Interviewer: The target is a phospholipase from Actinomycetota, possibly a single domain of it.

Its sequence is: MTPNHHHSTVARPEHVMLDLGPGVGALVLHTGADLHGVEIEISPAGSDAERSHKQVHERPVAGRPLYGAVFDRLPAGEYTLWLDDRPLRRKVAVAGAAVTDISIKEAQQ

The starting minibinder is: MTDRELYTEGAVAALKVMAYFRKRGRLVTEKDLEELRKMPGAFASADDHQQFMSILETLAAEQN

In silico complex, binder last:
């Protein structure tokens, strides 16, 4: 089926159930333009050395771009996000069958 | 609709596509991406479709 039948006309993302696998979710991290091209690392809570990463991408939208990173296939649990080897945010909860979205705002300049 | 909601809607759609192919045991190919580019009518606007494609191309490039 086309993506249009997946609520492109419905403005309630919380009503969308994702089947990403048993107990698996995803995380969308929203940022400002200042992090464009920056790699953000993620690790499970309690396992700071077990890291993967995603780059912040610029995405087109009606006359102004959006910035963010998408971490897919995350087993449900808590996570730490890292920037330049410093904790950016701890205890980020990811629920199974859902997309968690969070926003990180940095001081401009 | 907020900027945050726009990004997340595009991401949700792209993740659904990735999950669909993953359940079939198949990688998303360049041909699949081209076919999906031809379906802008599946979205409320061309901007929504372009954002979805941008995210999907990133996820497909990172697939194992």
């Amino acid at each position: 089926m086309t993506p249009n039948h997946h609520h492109s006309t419905v403005a309630r993302p919380e009503h969308v159930m994702l089947d990403l696998g048993p107990g698996v979710g995803a995380l969308v991290l929203h940022t400002g333009a200042d992090l464009h091209g920056v790699e953000i690392e993620i690790s499970p809570a309690g396992s700071d050395a077990e890291r993967s990463h995603k780059q912040v991408h610029e995405r087109p939208v009606a006359g102004r771009p959006l910035y963010g990173a998408v971490f897919d296939r995350l087993p449900a649990g808590e996570y730490t996000l890292w920037l330049d080897d410093r904790p950016l945010r701890r205890k980020v909860a990811v629920a199974g069958a859902a997309v968690t979205d969070i926003s990180i705002k940095e001081a401009q300049q | 609709m907020t900027d945050r909601e726009l990004y997340t809607e595009g991401a949700v759609a792209a993740l659904k596509v990735m999950a669909y192919f993953r359940k079939r045991g198949r990688l998303v190919t360049e041909k699949d991406l081209e076919e999906l580019r031809k379906m802008p009518g599946a979205f409320a606007s061309a901007d929504d479709h372009q954002q979805f494609m941008s995210i999907l191309e990133t996820l497909a490039a990172e697939q194992n």

Designer: None of these binders has been made or tested, so every structure and outcome is a prediction.

Interviewer: The first mutant changes the binder's first helix, T to Q at position 8 and A to L at position 19. How does it fare?

Designer: It ranks worse than the start, which remains the working design. Binder T8 hydrogen-bonds to target H30 and D101, whereas the longer glutamine only rests against V16 and D101. Position 19 trades target L20 for L18. The lost hydrogen bonds may matter, but either edit could be responsible.

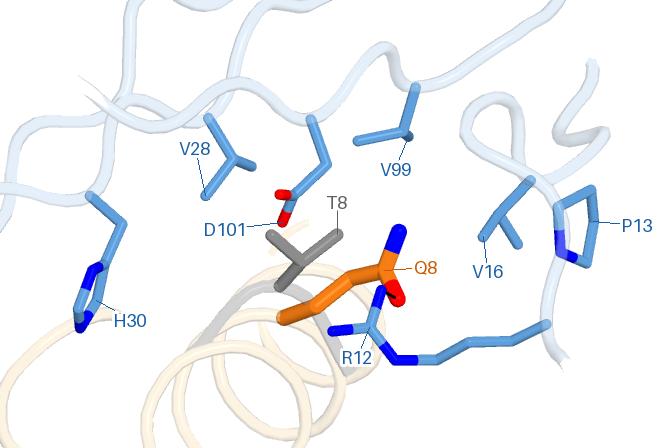
T to Q at position 8 near target H30 and D101, with the old side chain gray, the new one orange and target residues blue. Each close-up shows one of several predicted models, with close polar atoms joined by dashes; the description keeps to bonds found in a majority of the models.

Interviewer: What about L to Y at position 59, in the third helix?

Designer: That scores below the working design. The leucine makes a nonpolar contact with target V70, while tyrosine hydrogen-bonds to D72 instead. The binder shifts and its L15 leaves target A26, so the new bond probably doesn't repay the disturbed packing.

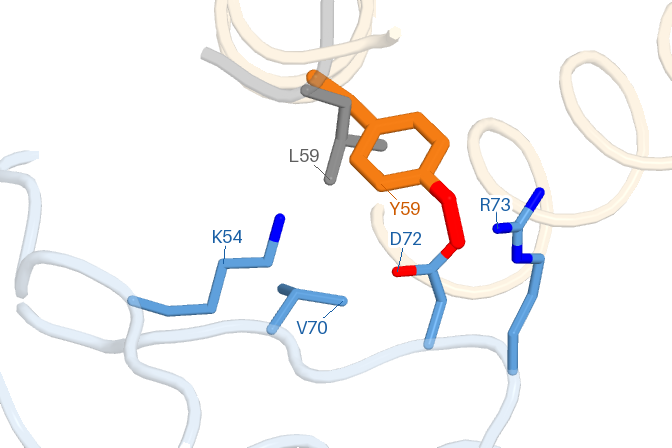
L to Y at position 59, with target V70 and D72.

Interviewer: And I to K at position 55, in the same helix?

Designer: It ranks about level and isn't kept. Isoleucine lies against target R59, which the similarly charged lysine only grazes. The binder moves, and its S54 and Q51 pick up target R59 and the P60 backbone, perhaps compensating.

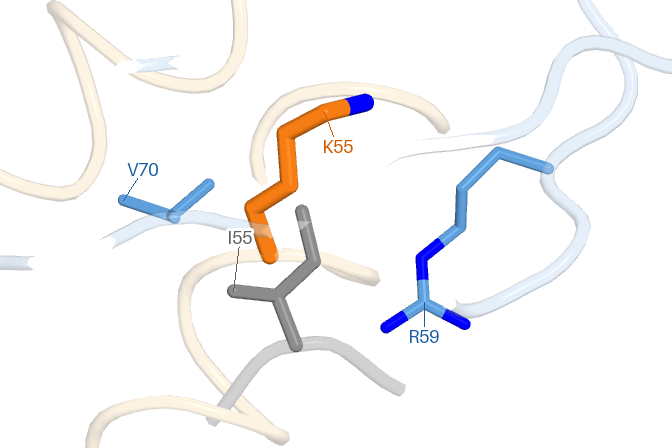
I to K at position 55, with target R59 and V70.

Interviewer: What does E to I at position 62, near the binder's end, do?

Designer: It is expected to reduce affinity. Glutamate both touches target K54 and forms a salt bridge with it. Isoleucine keeps the touch without the charge, which suggests that the charge is the valuable part.

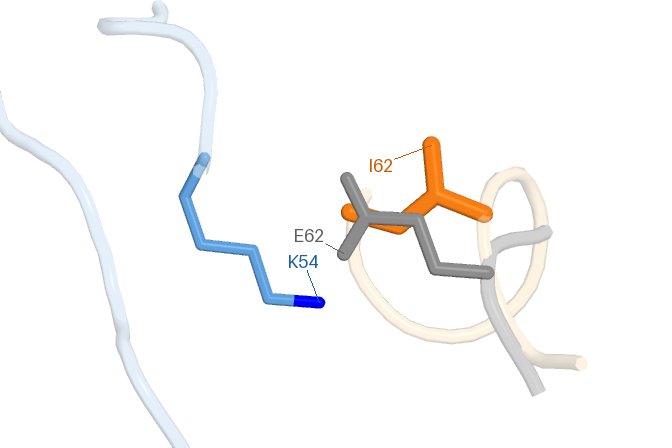
E to I at position 62, with target K54.

Interviewer: Back in the first helix, how about L to R at position 15 with K to N at position 23?

Designer: The pair ranks far worse, and no reliable bound arrangement emerges. Binder L15 sits against target A26, V70 and D72, and K23 pairs with target D19. Pushing a charge into a largely nonpolar patch and removing a salt bridge could each hurt.

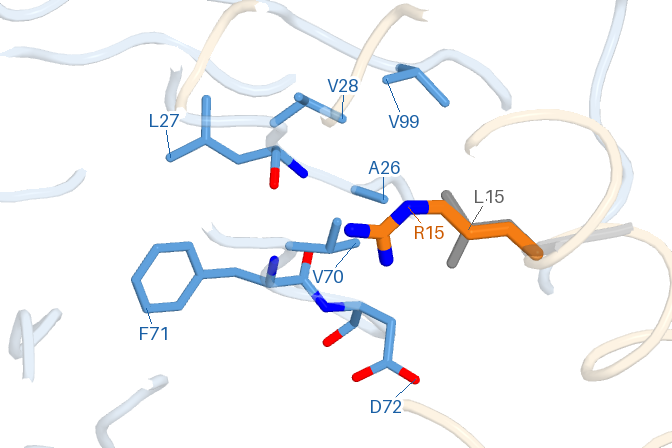
L to R at position 15, overlaid on the earlier pose, with target A26, V70 and D72.

Interviewer: What happens with Y to Q at position 7, also in the first helix?

Designer: It scores far above the start and becomes the working design. Tyrosine spreads across target V28, H30, R59, L66 and G68, hydrogen-bonding to R59 and the G68 backbone. Glutamine bonds to H30 and the backbone of both Y67 and G68. Its slim amide, both donor and acceptor, seems to suit this strand better than a ring. The binder also resettles, bringing its D47 to target V61 and its Q51 to the R59 backbone.

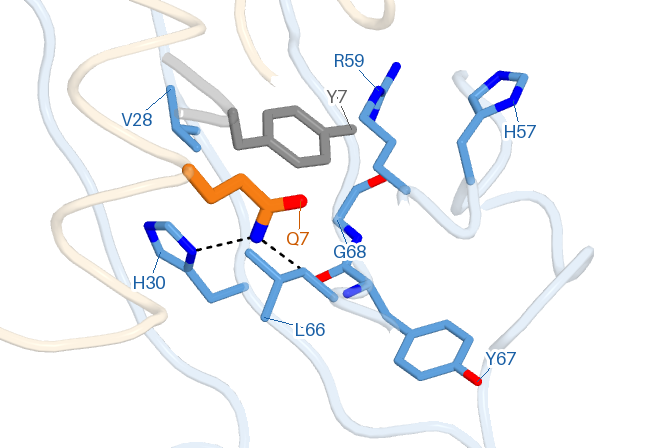
Y to Q at position 7, with target H30, R59, Y67 and G68.

Interviewer: Farther along that helix, what of R to D at position 22?

Designer: This is computed to be strongly unfavorable, leaving no dependable pose. Arginine forms a salt bridge with target D72 and leans on R73 despite their like charges. Aspartate has much less reach and may be repelled by D72.

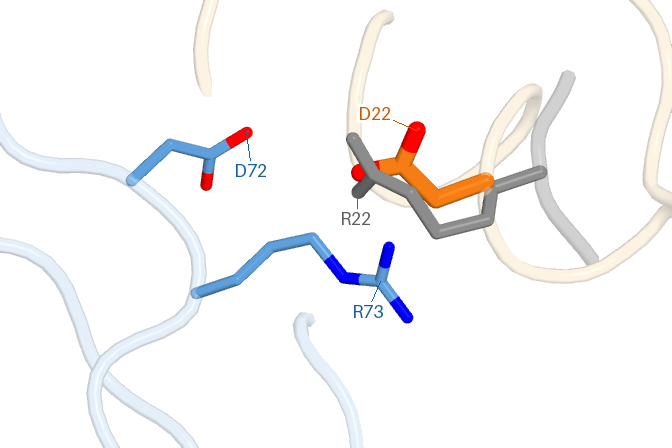
R to D at position 22, overlaid on the earlier pose, with target D72 and R73.

Interviewer: How does L to V at position 15 compare?

Designer: It scores much the same, so leucine stays. Valine still meets target A26 and D72 and exchanges V70 for L20, while binder I55 and L59 take up V70. A smaller nonpolar side chain appears to be tolerated.

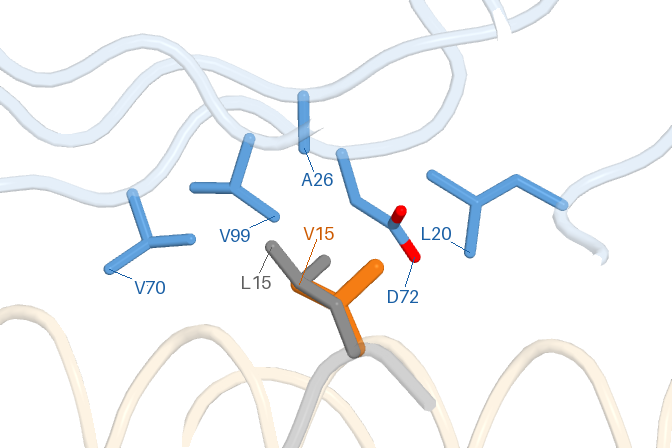
L to V at position 15, with target L20, A26, V70 and D72.

Interviewer: Now take K to R at position 16 in the first helix, with Q to V at position 51 in the third.

Designer: Together they are expected to enhance affinity, and both enter the working design. Arginine lies on target L18 just as lysine does. Valine gives up glutamine's bond to the target R59 backbone and only brushes R59, V61 and L66. The pose shifts, but the contacts don't explain the gain.

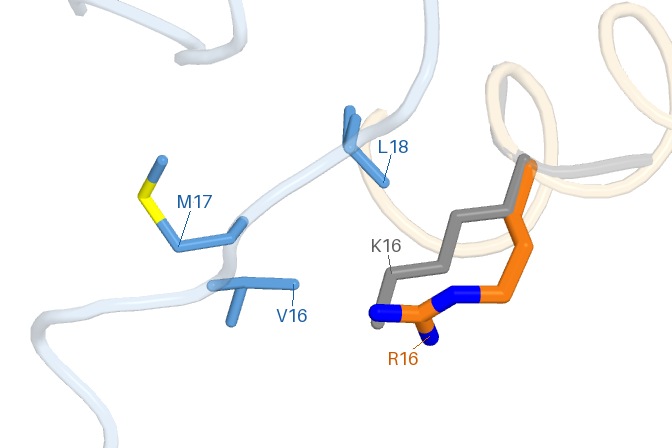
K to R at position 16, with the old binder overlaid on the new pose, near target L18.

Interviewer: What about R to I at position 16, plus D to V at position 47 in the third helix?

Designer: That mutant scores far below the working design. Binder D47 touches target V61 and pairs with R64, whereas valine holds no lasting contact. Position 16 leaves L18 and ends up faintly touching distant target residues such as H30 and L66. The binder is evidently displaced, though I can't assign that to one edit.

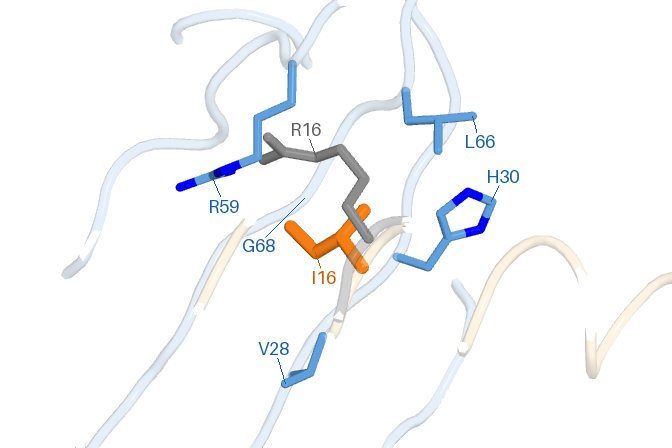
R to I at position 16, with the old binder overlaid on the new pose, near target V28, H30, R59 and L66.

Interviewer: And T to N at position 8?

Designer: It is computed to be neutral, and threonine stays. Asparagine preserves the hydrogen bonds to target H30 and D101. Since the longer glutamine lacks them in the first mutant, a short polar side chain looks like the fit.

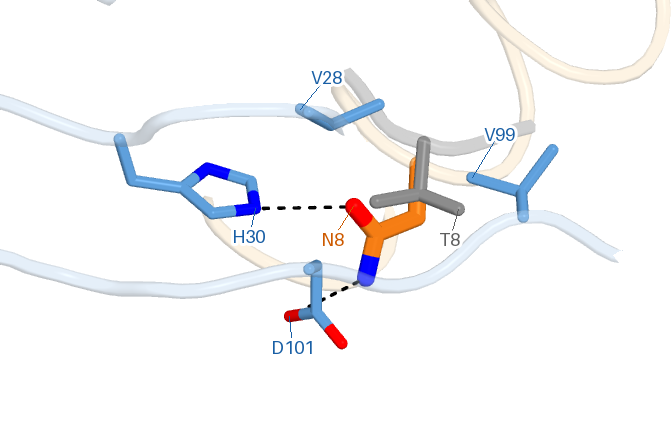
T to N at position 8, with target H30 and D101.

Interviewer: What comes of R to E at position 22 with L to R at position 59?

Designer: The combination ranks worse. In the working design, binder R22 now rests on target R73 without the D72 salt bridge, and glutamate hardly reaches R73. Binder L59 now touches target D72. Arginine there adds a salt bridge, but sits near the positive K54 and R73, which may offset it. Either edit could account for the loss.

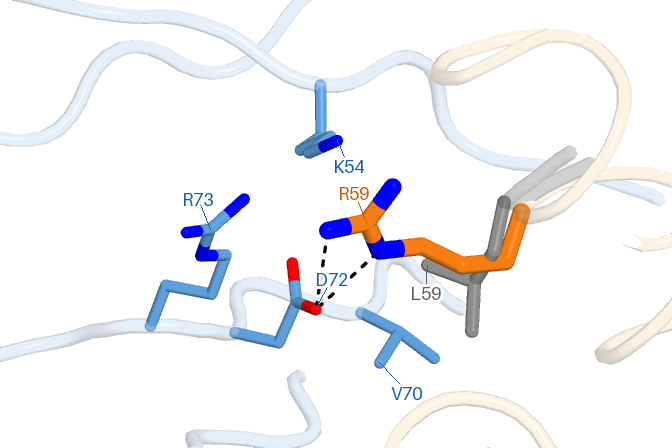
L to R at position 59, with target K54, D72 and R73.

Interviewer: Suppose T to N at position 8 comes with S to T at position 45, in a binder loop.

Designer: The ranking is essentially unchanged, and neither is kept. Asparagine again bonds to target H30 and D101, and neither residue at position 45 settles against the target.

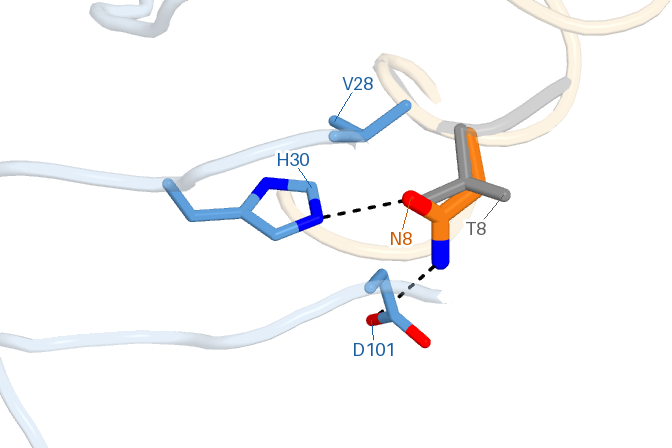
T to N at position 8, with the old binder overlaid on the new pose, near target H30 and D101.

Interviewer: What about reverting R to K at position 16?

Designer: It scores level with the working design, which keeps arginine. Both side chains lie along target L18, presumably through their nonpolar stems. This leaves valine at position 51 without its partner edit, so it is the likely source of that pair's gain.

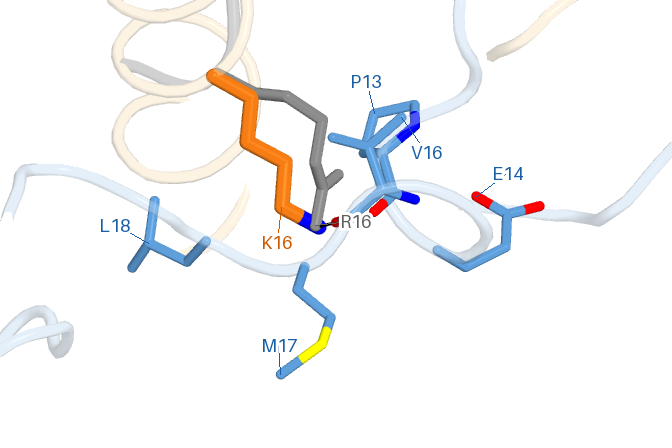
R to K at position 16, with the old binder overlaid on the new pose, near target L18.

Interviewer: How does R to P at position 22 turn out?

Designer: It is computed to be unfavorable. Proline loses the contact with target R73, and binder S54 and T58 lose their bonds to target R59. Proline tends to disrupt helices, but aspartate's poor showing suggests that losing the long arginine matters too.

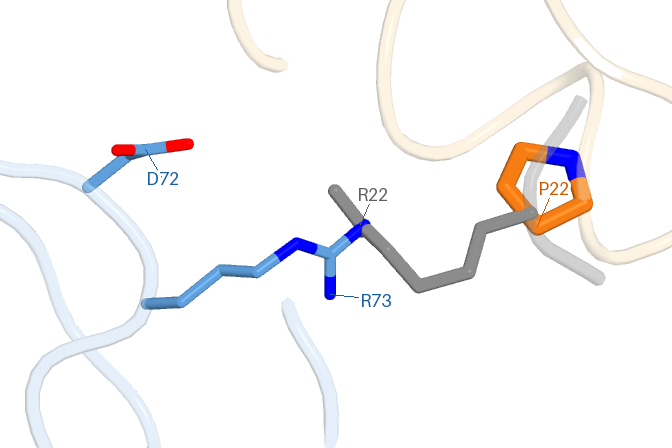
R to P at position 22, with target D72 and R73.

Interviewer: And A to Y at position 11, in the middle of the first helix?

Designer: That is expected to reduce affinity sharply. Alanine just skims target V28 and V70. Tyrosine presses on V28, A69 and V70 and bonds to R59 and the G68 backbone. Yet the binder shifts, and its L6, L15 and D47 lose target L66, A26 and V61 respectively. The ring probably wedges the helix out of place.

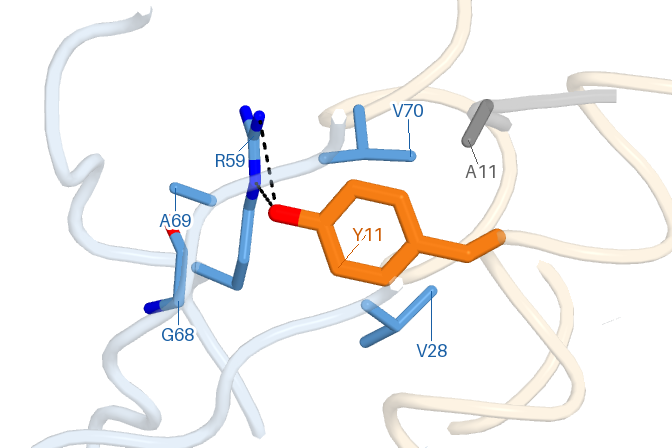
A to Y at position 11, with target V28, R59, G68 and V70.

Interviewer: What about R to I at position 22 with I to F at position 55?

Designer: They rank far worse. Isoleucine still touches target R73, and phenylalanine adds V70 to the existing R59 contact. However, the pose moves, breaking the bonds from binder Q7 to the target G68 backbone and from binder S54 to target R59. The ring's bulk, the missing arginine or both may be responsible.

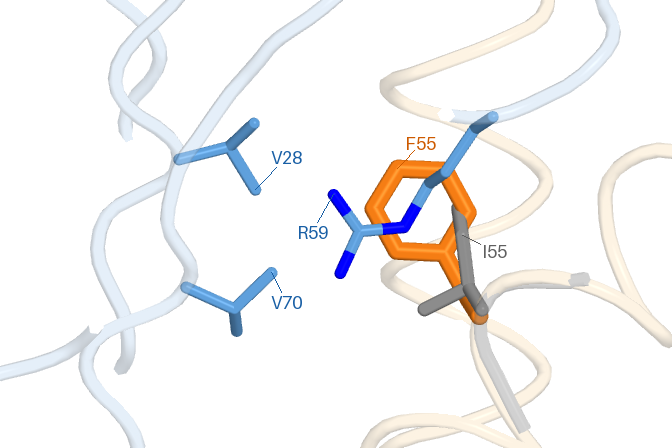
I to F at position 55, with the old binder overlaid on the new pose, near target R59 and V70.

Interviewer: What does A to P at position 46, in the third helix, do?

Designer: It scores about the same and isn't adopted. Neither residue has a stable target contact, and proline is often tolerated near the start of a helix.

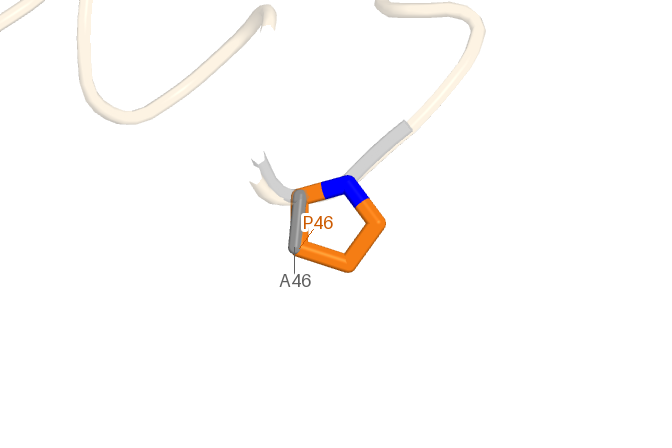
A to P at position 46, with no target residue close enough to draw.

Interviewer: Which design comes out best overall?

Designer: The one with Y to Q at position 7, K to R at position 16 and Q to V at position 51. It ranks far better than the start, and its interface is predicted with confidence.

Its sequence is: MTDRELQTEGAVAALRVMAYFRKRGRLVTEKDLEELRKMPGAFASADDHQVFMSILETLAAEQN

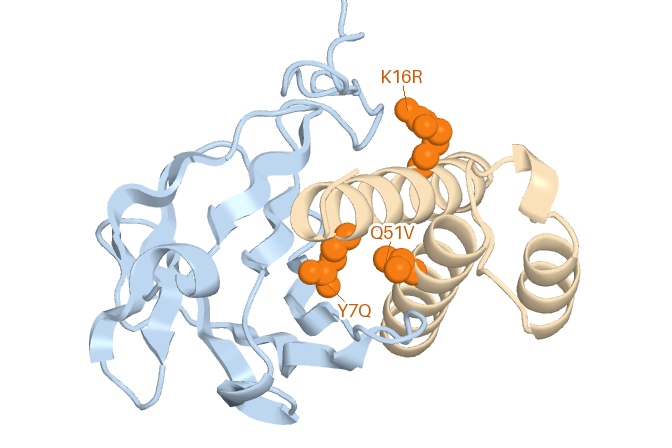
The final complex, with the target pale blue, the binder pale orange and the changed side chains as orange spheres.

Interviewer: So what does this target want from a binder?

Designer: The predictions favor short or slim polar side chains at the center: glutamine at binder position 7 for target H30 and the Y67 and G68 backbone, and threonine or asparagine at 8 for H30 and D101. Beside them, they favor a small residue at 11, leucine or valine at 15 against target A26, and arginine or lysine at 16 along L18. Valine appears preferable to glutamine at 51.

Around the edge, they favor keeping arginine at 22 beside target R73 and glutamate at 62 opposite K54. The best model also pairs binder D3 and D47 with target R64, R4 with D101 and E106, and K23 with D19, while binder S54 and T58 bond to target R59, though no mutant probes these alone.

They disfavor tyrosine at 7, 11 and 59, and every replacement tried for arginine at 22. A large ring can add contacts of its own and still rank worse, apparently by unseating the rest of the binder.